# Fitting a minibinder to a SipL SPOCS domain

The target is a SipL SPOCS domain-containing protein from Clostridia. Its site spans several β-strands and neighbouring loops, where hydrophobic side chains lie among charged ones.

Target sequence: MLKNFVSIEGVASVSDFPTLTTLDRYNQFEVEEQVTIPAEKPEMEQIVSVMVEASIKNYYAIATPTGLKVIIEGELKQKITYVANEPTQSIHSAMFITGFCNFIDIPLNLPTGQNVLNILQTLGITLDDVISAPPNIIIEDFSISQIDTRKAKKCTILFAWVRVNALLATYLPA

The binder has 70 residues and meets this surface with two helices and its loops.

Starting sequence: GTFDPKSPREREKLLLHLAYRMLKEQGDTEEQEKLFDILWNAEDGEEVVFPDDFKLPKGFSFENGDKYIQ

Predicted structure:
Amino acid sequence: MLKNFVSIEGVASVSDFPTLTTLDRYNQFEVEEQVTIPAEKPEMEQIVSVMVEASIKNYYAIATPTGLKVIIEGELKQKITYVANEPTQSIHSAMFITGFCNFIDIPLNLPTGQNVLNILQTLGITLDDVISAPPNIIIEDFSISQIDTRKAKKCTILFAWVRVNALLATYLPA
Amino acid sequence: GTFDPKSPREREKLLLHLAYRMLKEQGDTEEQEKLFDILWNAEDGEEVVFPDDFKLPKGFSFENGDKYIQ
């Protein structure tokens, strides 16, 4: 018999977090949602585990009056494994996919009379060049609470970061 | 009610989630990622298939895992 066993799988360990430098920018944000076990699957008696994976599907930079933003569009995929509320107490799972959209702010110290696009032109780069590699994302924390035999409430804390192109270094705030 | 998975296959799946936690605590990132993928792709009622090079965490066995089911 299981006792108070809920395994949360896919959350980052301490070693998965980056050592941030002065060229790194990041954002931490939450995704809250309620999930419902589909009618074709049996009801939940007890959640055994939640496996969670975050991925970035698309990203792009925009210029703003105060600097740059990197827009990130991604997905949370979640697999809940549970004991069915039925006489056999069989093990079942259900998959849930949730989209998210957020951004990473890159403020710039702009010289008097210049905007962000002027800076990019001076440096010979475009918006596609403002970060040196695709954005990274990890799951910082995850919690889940069963509401009833088909519903659970969950909260995912995401940590996303980018490395800014070194050509922009002199414009980055300290 | 009592909760005791009857199928050896279902017991194995439950115990592998414990193994995942042990791999994470032991800092074995490579095996942790392999086990995540194995469990992620597992279907209800299907046998779990391990790669030839997969290693269970130190101190884990399915025999010792029974004490976590009670």

Structures and outcomes alike come from computer prediction, not from experiment. Each variant makes substitutions in the best design so far, and they carry forward only if the prediction improves.

## The binder's helices and chain ends

Problem: What happens with Gly1Ile and Thr2Ile at the N-terminus, plus Tyr20Asn in helix 1?

Solution: The variant is predicted to be neutral, so the starting design stays. Ile1 reaches target Leu2, while Ile2 loses a backbone hydrogen bond to target Gln89. Asn20 hydrogen-bonds to target Glu9, where tyrosine bonded to the target's Gly10 backbone, and binder His17 lets go of Glu9. Gains and losses may cancel.

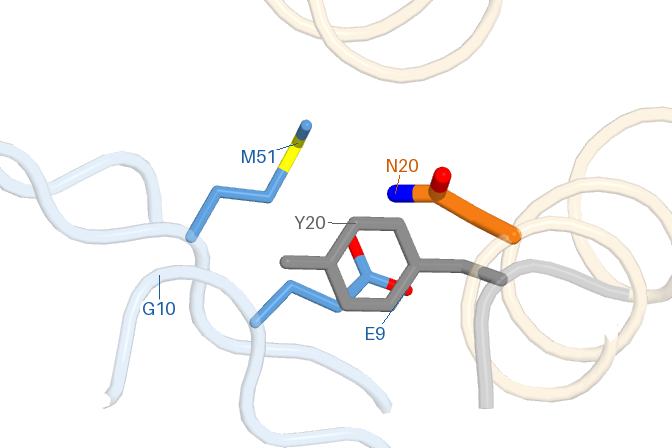
Tyr20Asn, with the old side chain gray, the new one orange, and target Glu9, Gly10 and Met51 blue. Here and below, any dashes link polar atoms that lie close in one sampled model; some don't hold up in repeat predictions, and the text doesn't count them.

Problem: How does His17Leu, in helix 1, fare alone?

Solution: Computed binding goes down. Histidine lies against target Phe5, Glu9, Ser49 and Met51, hydrogen-bonding to Glu9 and Ser49. The variant cannot be placed reliably, perhaps because leucine's side chain offers those polar groups no partner.

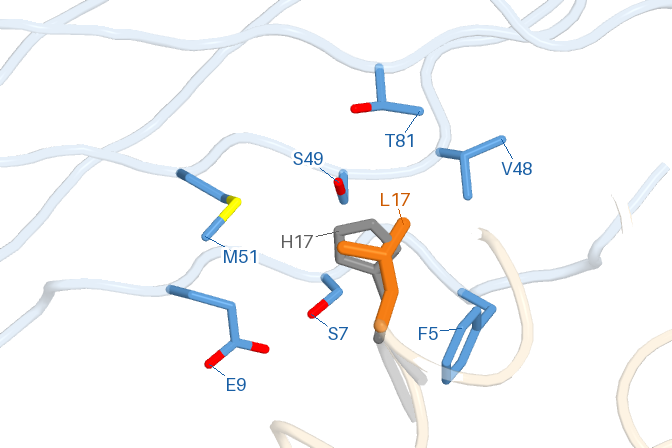
His17Leu near target Phe5, Glu9, Ser49 and Met51.

Problem: What about Trp40Asp in helix 2, with Ile69Leu near the C-terminus?

Solution: The pair is predicted to be severely damaging, and no dependable arrangement emerges. Trp40 covers target Met51, Val52, Glu53, Lys77, Lys79 and Met95, a broad patch that a small, charged aspartate probably cannot fill. Ile69 bonds to target Met1 and Leu2 through its backbone, so it seems the lesser suspect, though neither substitution is isolated.

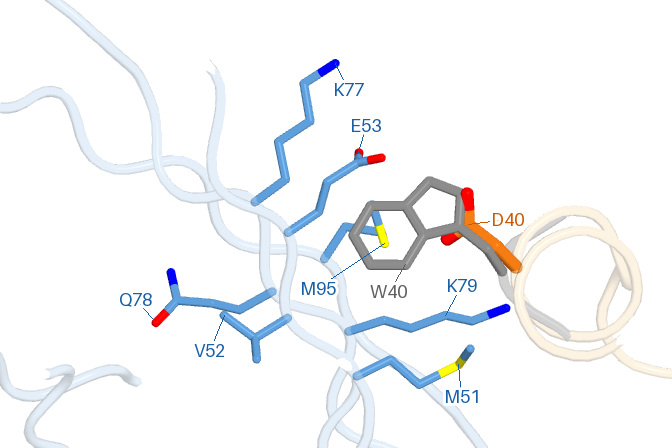
Trp40Asp laid onto the earlier pose, with target Met51, Lys77, Lys79 and Met95.

Problem: What follows from Phe3Leu and Gln70Arg at the chain ends, with His17Tyr and Leu39Trp in the helices?

Solution: Computed binding falls sharply. Phe3 normally nestles among target Leu2, Val83, Gln89 and Ile91, His17 and Leu39 both touch target Met51, and Gln70 bonds to the target's Met1 backbone. Larger rings might crowd Met51, but the new geometry is too uncertain to assign blame.

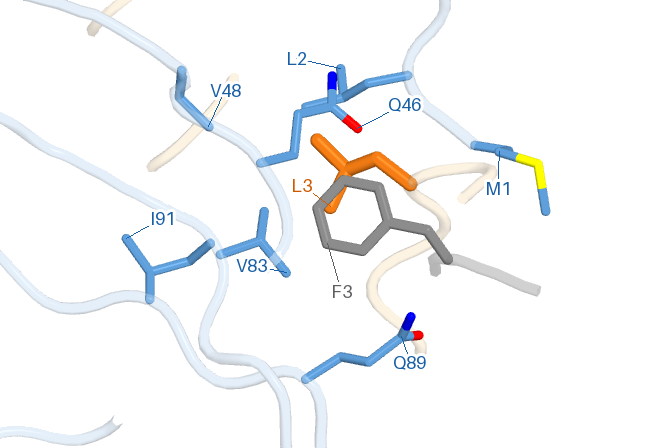
Phe3Leu laid onto the earlier pose, with target Leu2, Val83, Gln89 and Ile91.

## Around target Ile91 and Met51

Problem: Glu10Asp shortens a helix 1 side chain by one carbon. Does that matter?

Solution: It is predicted to be strongly beneficial and becomes the best design so far. Like glutamate, aspartate touches target Ser90 and Ile91 and hydrogen-bonds to the Ile91 backbone. Meanwhile, binder Phe3 moves toward target Asn4, Phe5 and Val48. The shorter side chain may seat the helix better, but its own contacts do not explain the gain.

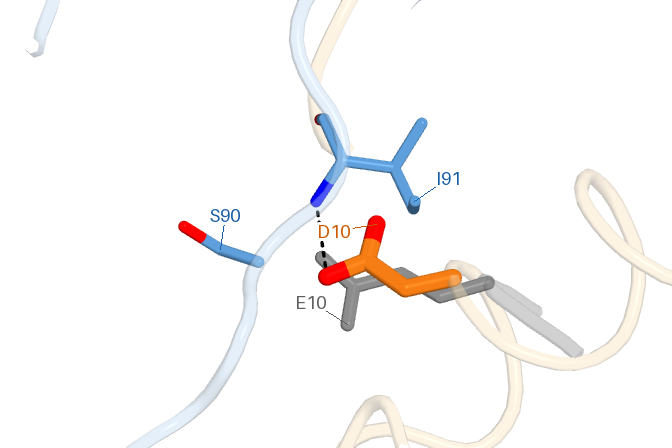
Glu10Asp beside target Ser90 and Ile91.

Problem: With Asp10 in place, what do Glu31Asn and Phe36Trp do in helix 2?

Solution: Computed binding goes up, and both carry forward. Trp36 keeps phenylalanine's contacts with target Glu9, Gly10 and Met51 and adds a hydrogen bond to target Glu53, which an indole NH can donate. Binder Lys24 also gains a salt bridge to target Glu9. Position 31 makes no lasting contact either way, although removing its negative charge could contribute.

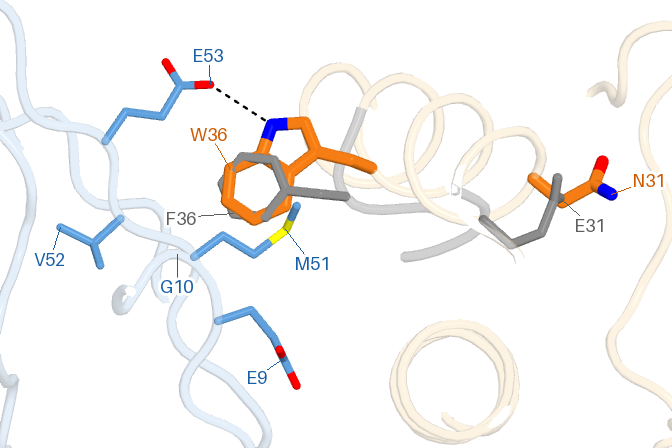
Phe36Trp and Glu31Asn with target Glu9, Gly10, Met51 and Glu53.

Problem: How does Asp10Met fare alongside the loop substitutions Phe3Tyr, Asp44Asn and Gln70Asp?

Solution: The set is predicted to be highly deleterious, leaving the binder's placement unresolved. Asp44 forms a salt bridge with target Lys41 that neutral asparagine cannot keep. Methionine replaces the short acid beside target Ile91, and tyrosine adds a hydroxyl to a ring touching target Gln46 and Val83. Any of these could hurt, whereas Gln70 has no stable contact to lose.

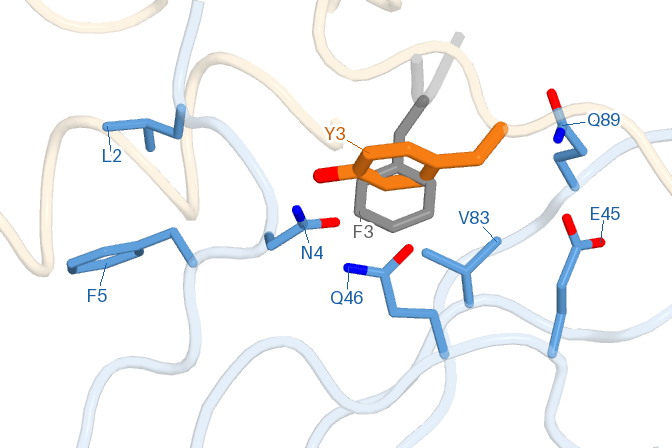
Phe3Tyr near target Gln46, Val83 and Gln89.

Problem: What comes of Asp10Tyr, His17Val and Trp40Phe across both helices?

Solution: Computed binding drops steeply, and the binder shifts. Phe40 keeps tryptophan's partners, but Tyr10 loses target Ser90. Val17 loses target Val48 and Thr81, along with the hydrogen bond to target Ser49. The N-terminal loop sheds contacts too. This suggests trouble around helix 1, without clearing phenylalanine.

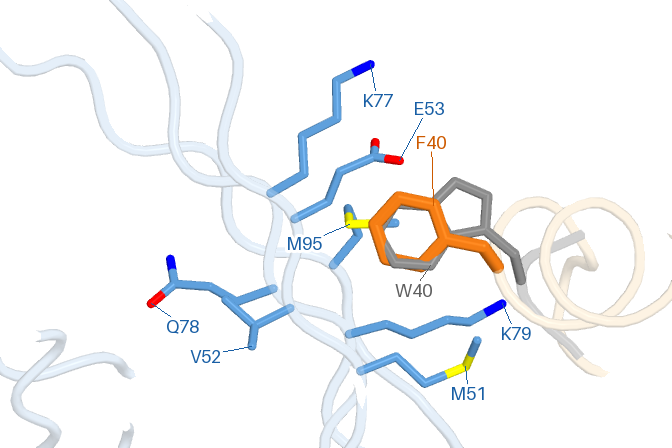
Trp40Phe against target Met51, Glu53, Lys77, Lys79 and Met95.

Problem: Lys13Asp reverses a charge in helix 1. What is the effect?

Solution: It is predicted to be damaging. Either residue only grazes target Ile91, so direct contacts explain little. Elsewhere, binder Pro5 leaves Ile91, and binder Lys6 and Trp36 lose hydrogen bonds to target Thr88 and Glu53, respectively. Aspartate may unsettle the helix, particularly one turn from binder Asp10.

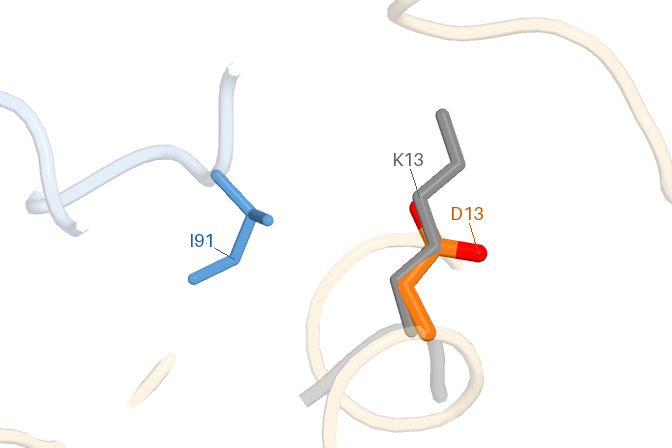
Lys13Asp beside target Ile91.

## Helix 2 and the loops beyond it

Problem: What if the helices take Lys24Ile, Leu39Asp and Asn41Asp, and the following loop takes Asp44Glu?

Solution: The variant is predicted to be very damaging, with no trustworthy fit. Isoleucine cannot keep lysine's salt bridge to target Glu9, and Asp39 puts charge where leucine meets target Met51. Glu44 may be too long for aspartate's bonds to target Lys41, His92 and Ser93, while Asn41 only brushes target Lys79. Their separate effects remain unknown.

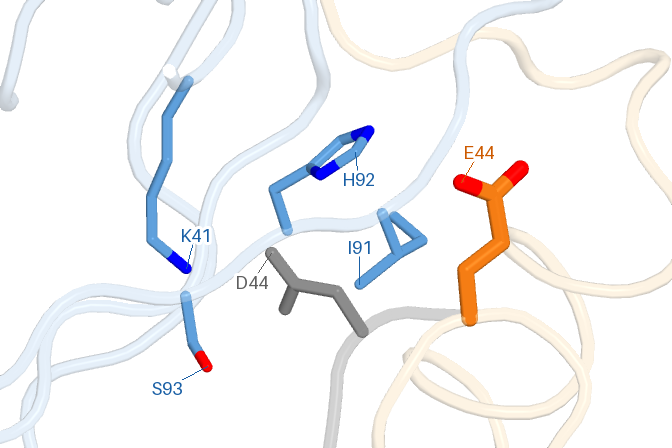
Asp44Glu laid onto the earlier pose, with target Lys41, His92 and Ser93.

Problem: How does Ile69Gln in the tail combine with Asp10Glu?

Solution: Computed binding goes down. Isoleucine has no regular partner at this stage, whereas Gln69 touches target Leu2 and Lys3 and hydrogen-bonds to the Lys3 backbone. Glu10 bonds to target Ile91 but loses target Ser90. Undoing Glu10Asp plausibly outweighs the added contacts.

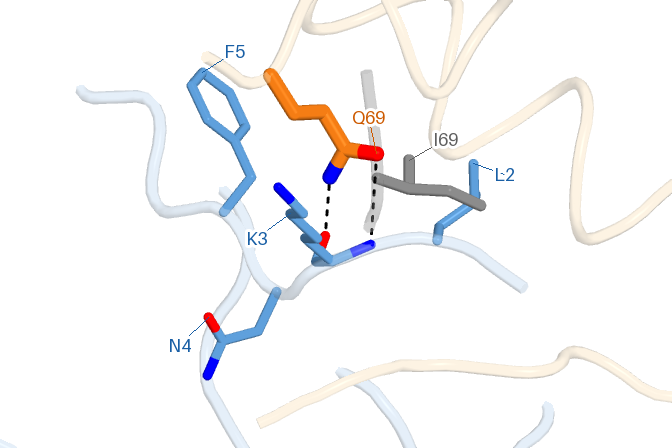
Ile69Gln near target Leu2 and Lys3, with the old binder laid onto the new pose.

## The helices across the target's strands

Problem: What do Leu14Tyr, Leu18Val and Lys24Arg do along helix 1?

Solution: Together they are predicted to be advantageous, giving a new best design so far. Tyr14 keeps target Val48 and adds target Val6. Val18 also meets Val6, where leucine only skimmed target Phe5. Arg24 retains the salt bridge to target Glu9 and lies against that residue. Better coverage of hydrophobic Val6 may explain the gain, which comes even though binder Trp36 loses target Glu53.

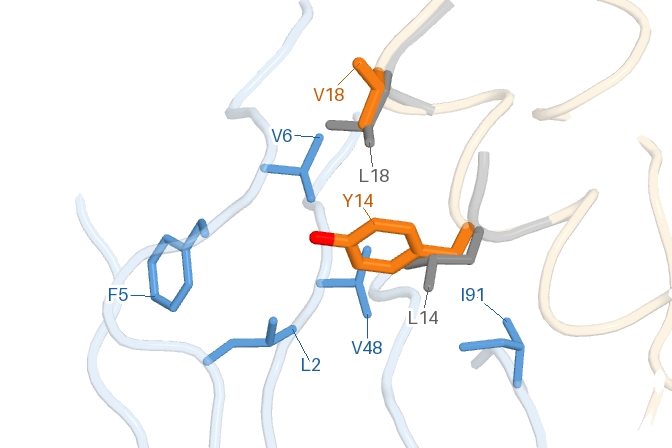
Leu14Tyr and Leu18Val with target Phe5, Val6 and Val48.

Problem: What does Lys13Val do alone in the same helix?

Solution: It is predicted to be tolerated, with no real gain, and is not kept. Lysine now rests against target Ile91 and valine does likewise, suggesting that this contact needs no positive charge.

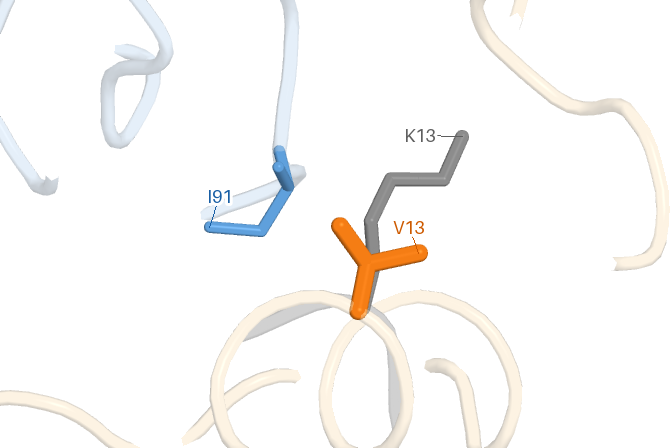
Lys13Val beside target Ile91.

Problem: What about Trp40Lys in helix 2, with Asp44Gln in the next loop?

Solution: Computed binding plunges, and the complex takes no convincing shape. Lysine replaces a broad ring with a positive charge near target Lys77 and Lys79, while glutamine removes the charge that pairs with target Lys41. Either could account for the loss.

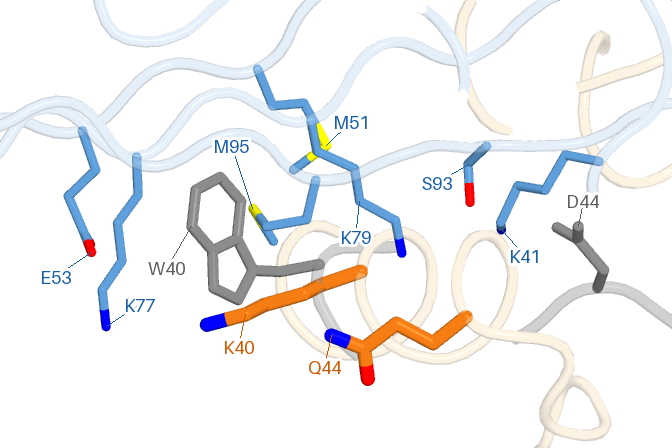
Trp40Lys and Asp44Gln laid onto the earlier pose, with target Lys41, Met51, Lys77 and Lys79.

Problem: How does Thr2Ile fare with Asp10Tyr, Lys13Glu and Arg21Lys in helix 1?

Solution: This combination is predicted to be strongly deleterious. Ile2 keeps the backbone bond to target Gln89, but the binder moves. Tyr10 leaves target Ser90 and Ile91 for target Phe5 and Val48, Glu13 trades target Ile91 for Thr81, and Lys21 pairs with target Glu9 instead of meeting Val6 and Ser7. A bulky residue at position 10 may displace the helix, as both Tyr10 variants shift.

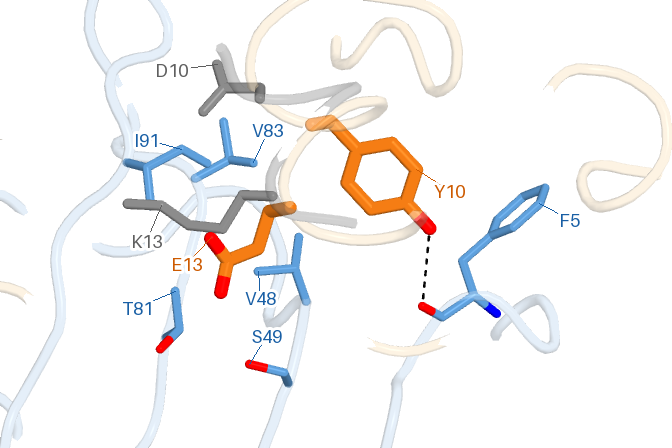
Asp10Tyr and Lys13Glu with target Phe5, Val48, Thr81 and Ile91, the old binder laid onto the new pose.

Problem: What results from Arg9Tyr, Lys13Val and Tyr20Leu in helix 1, plus Ala42Leu just after helix 2?

Solution: The set is predicted to be beneficial and is kept. Leu20 retains target Glu9 and adds target Met51, a suitable hydrophobic partner, while binder His17 gains a hydrogen bond to target Thr81. Position 9 still makes no lasting contact, Val13 still meets target Ile91, and Leu42 keeps the backbone bond to target Lys79. Leu20 is a plausible contributor, but no variant isolates it.

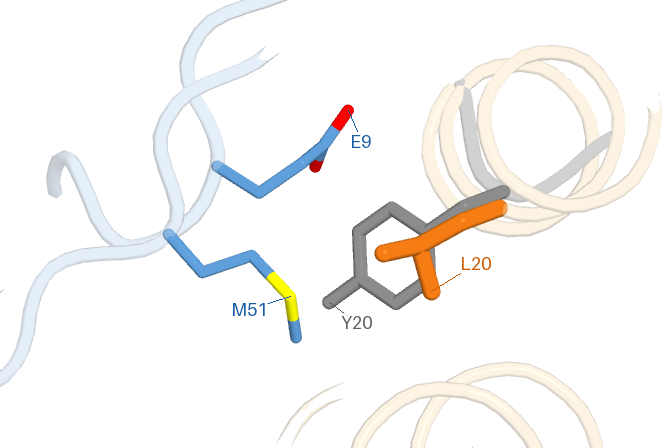
Tyr20Leu with target Glu9 and Met51.

## The whole interface

That last variant is the best overall, with computed binding far above the start and a confidently predicted interface. It carries Arg9Tyr, Glu10Asp, Lys13Val, Leu14Tyr, Leu18Val, Tyr20Leu, Lys24Arg, Glu31Asn, Phe36Trp and Ala42Leu.

Final sequence: GTFDPKSPYDREVYLLHVALRMLREQGDTENQEKLWDILWNLEDGEEVVFPDDFKLPKGFSFENGDKYIQ

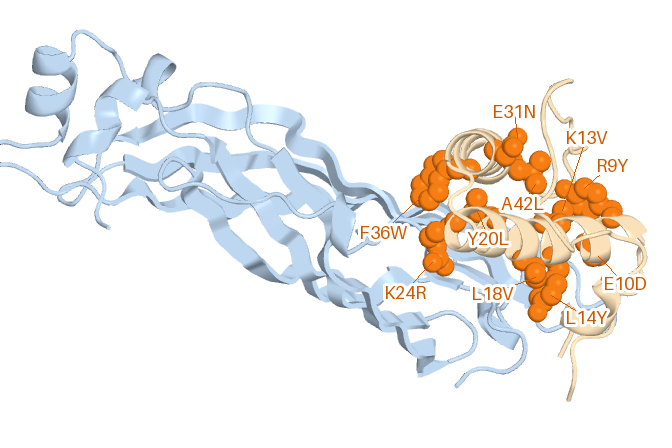
The final complex, with the target pale blue, the binder pale orange, and side chains that differ from the start as orange spheres.

In helix 1, the predictions favor a short acid at position 10 beside target Ser90 and Ile91, and a histidine at 17 that hydrogen-bonds to target Ser49. Single substitutions support both. Grouped substitutions favor Tyr14 and Val18 over target Val6, Leu20 and Trp36 against target Met51, and Arg24 opposite target Glu9. They also favor keeping Phe3 near target Val83, hydrophobic Leu39 and Trp40 around target Met51, and Asp44 beside target Lys41, His92 and Ser93.

The predictions disfavor longer or bulkier residues at binder position 10 and acids at 13, where lysine or valine serves. They also weigh against replacing His17 and, on evidence from combined substitutions only, against replacing Asp44 or putting charge at 39 or 40.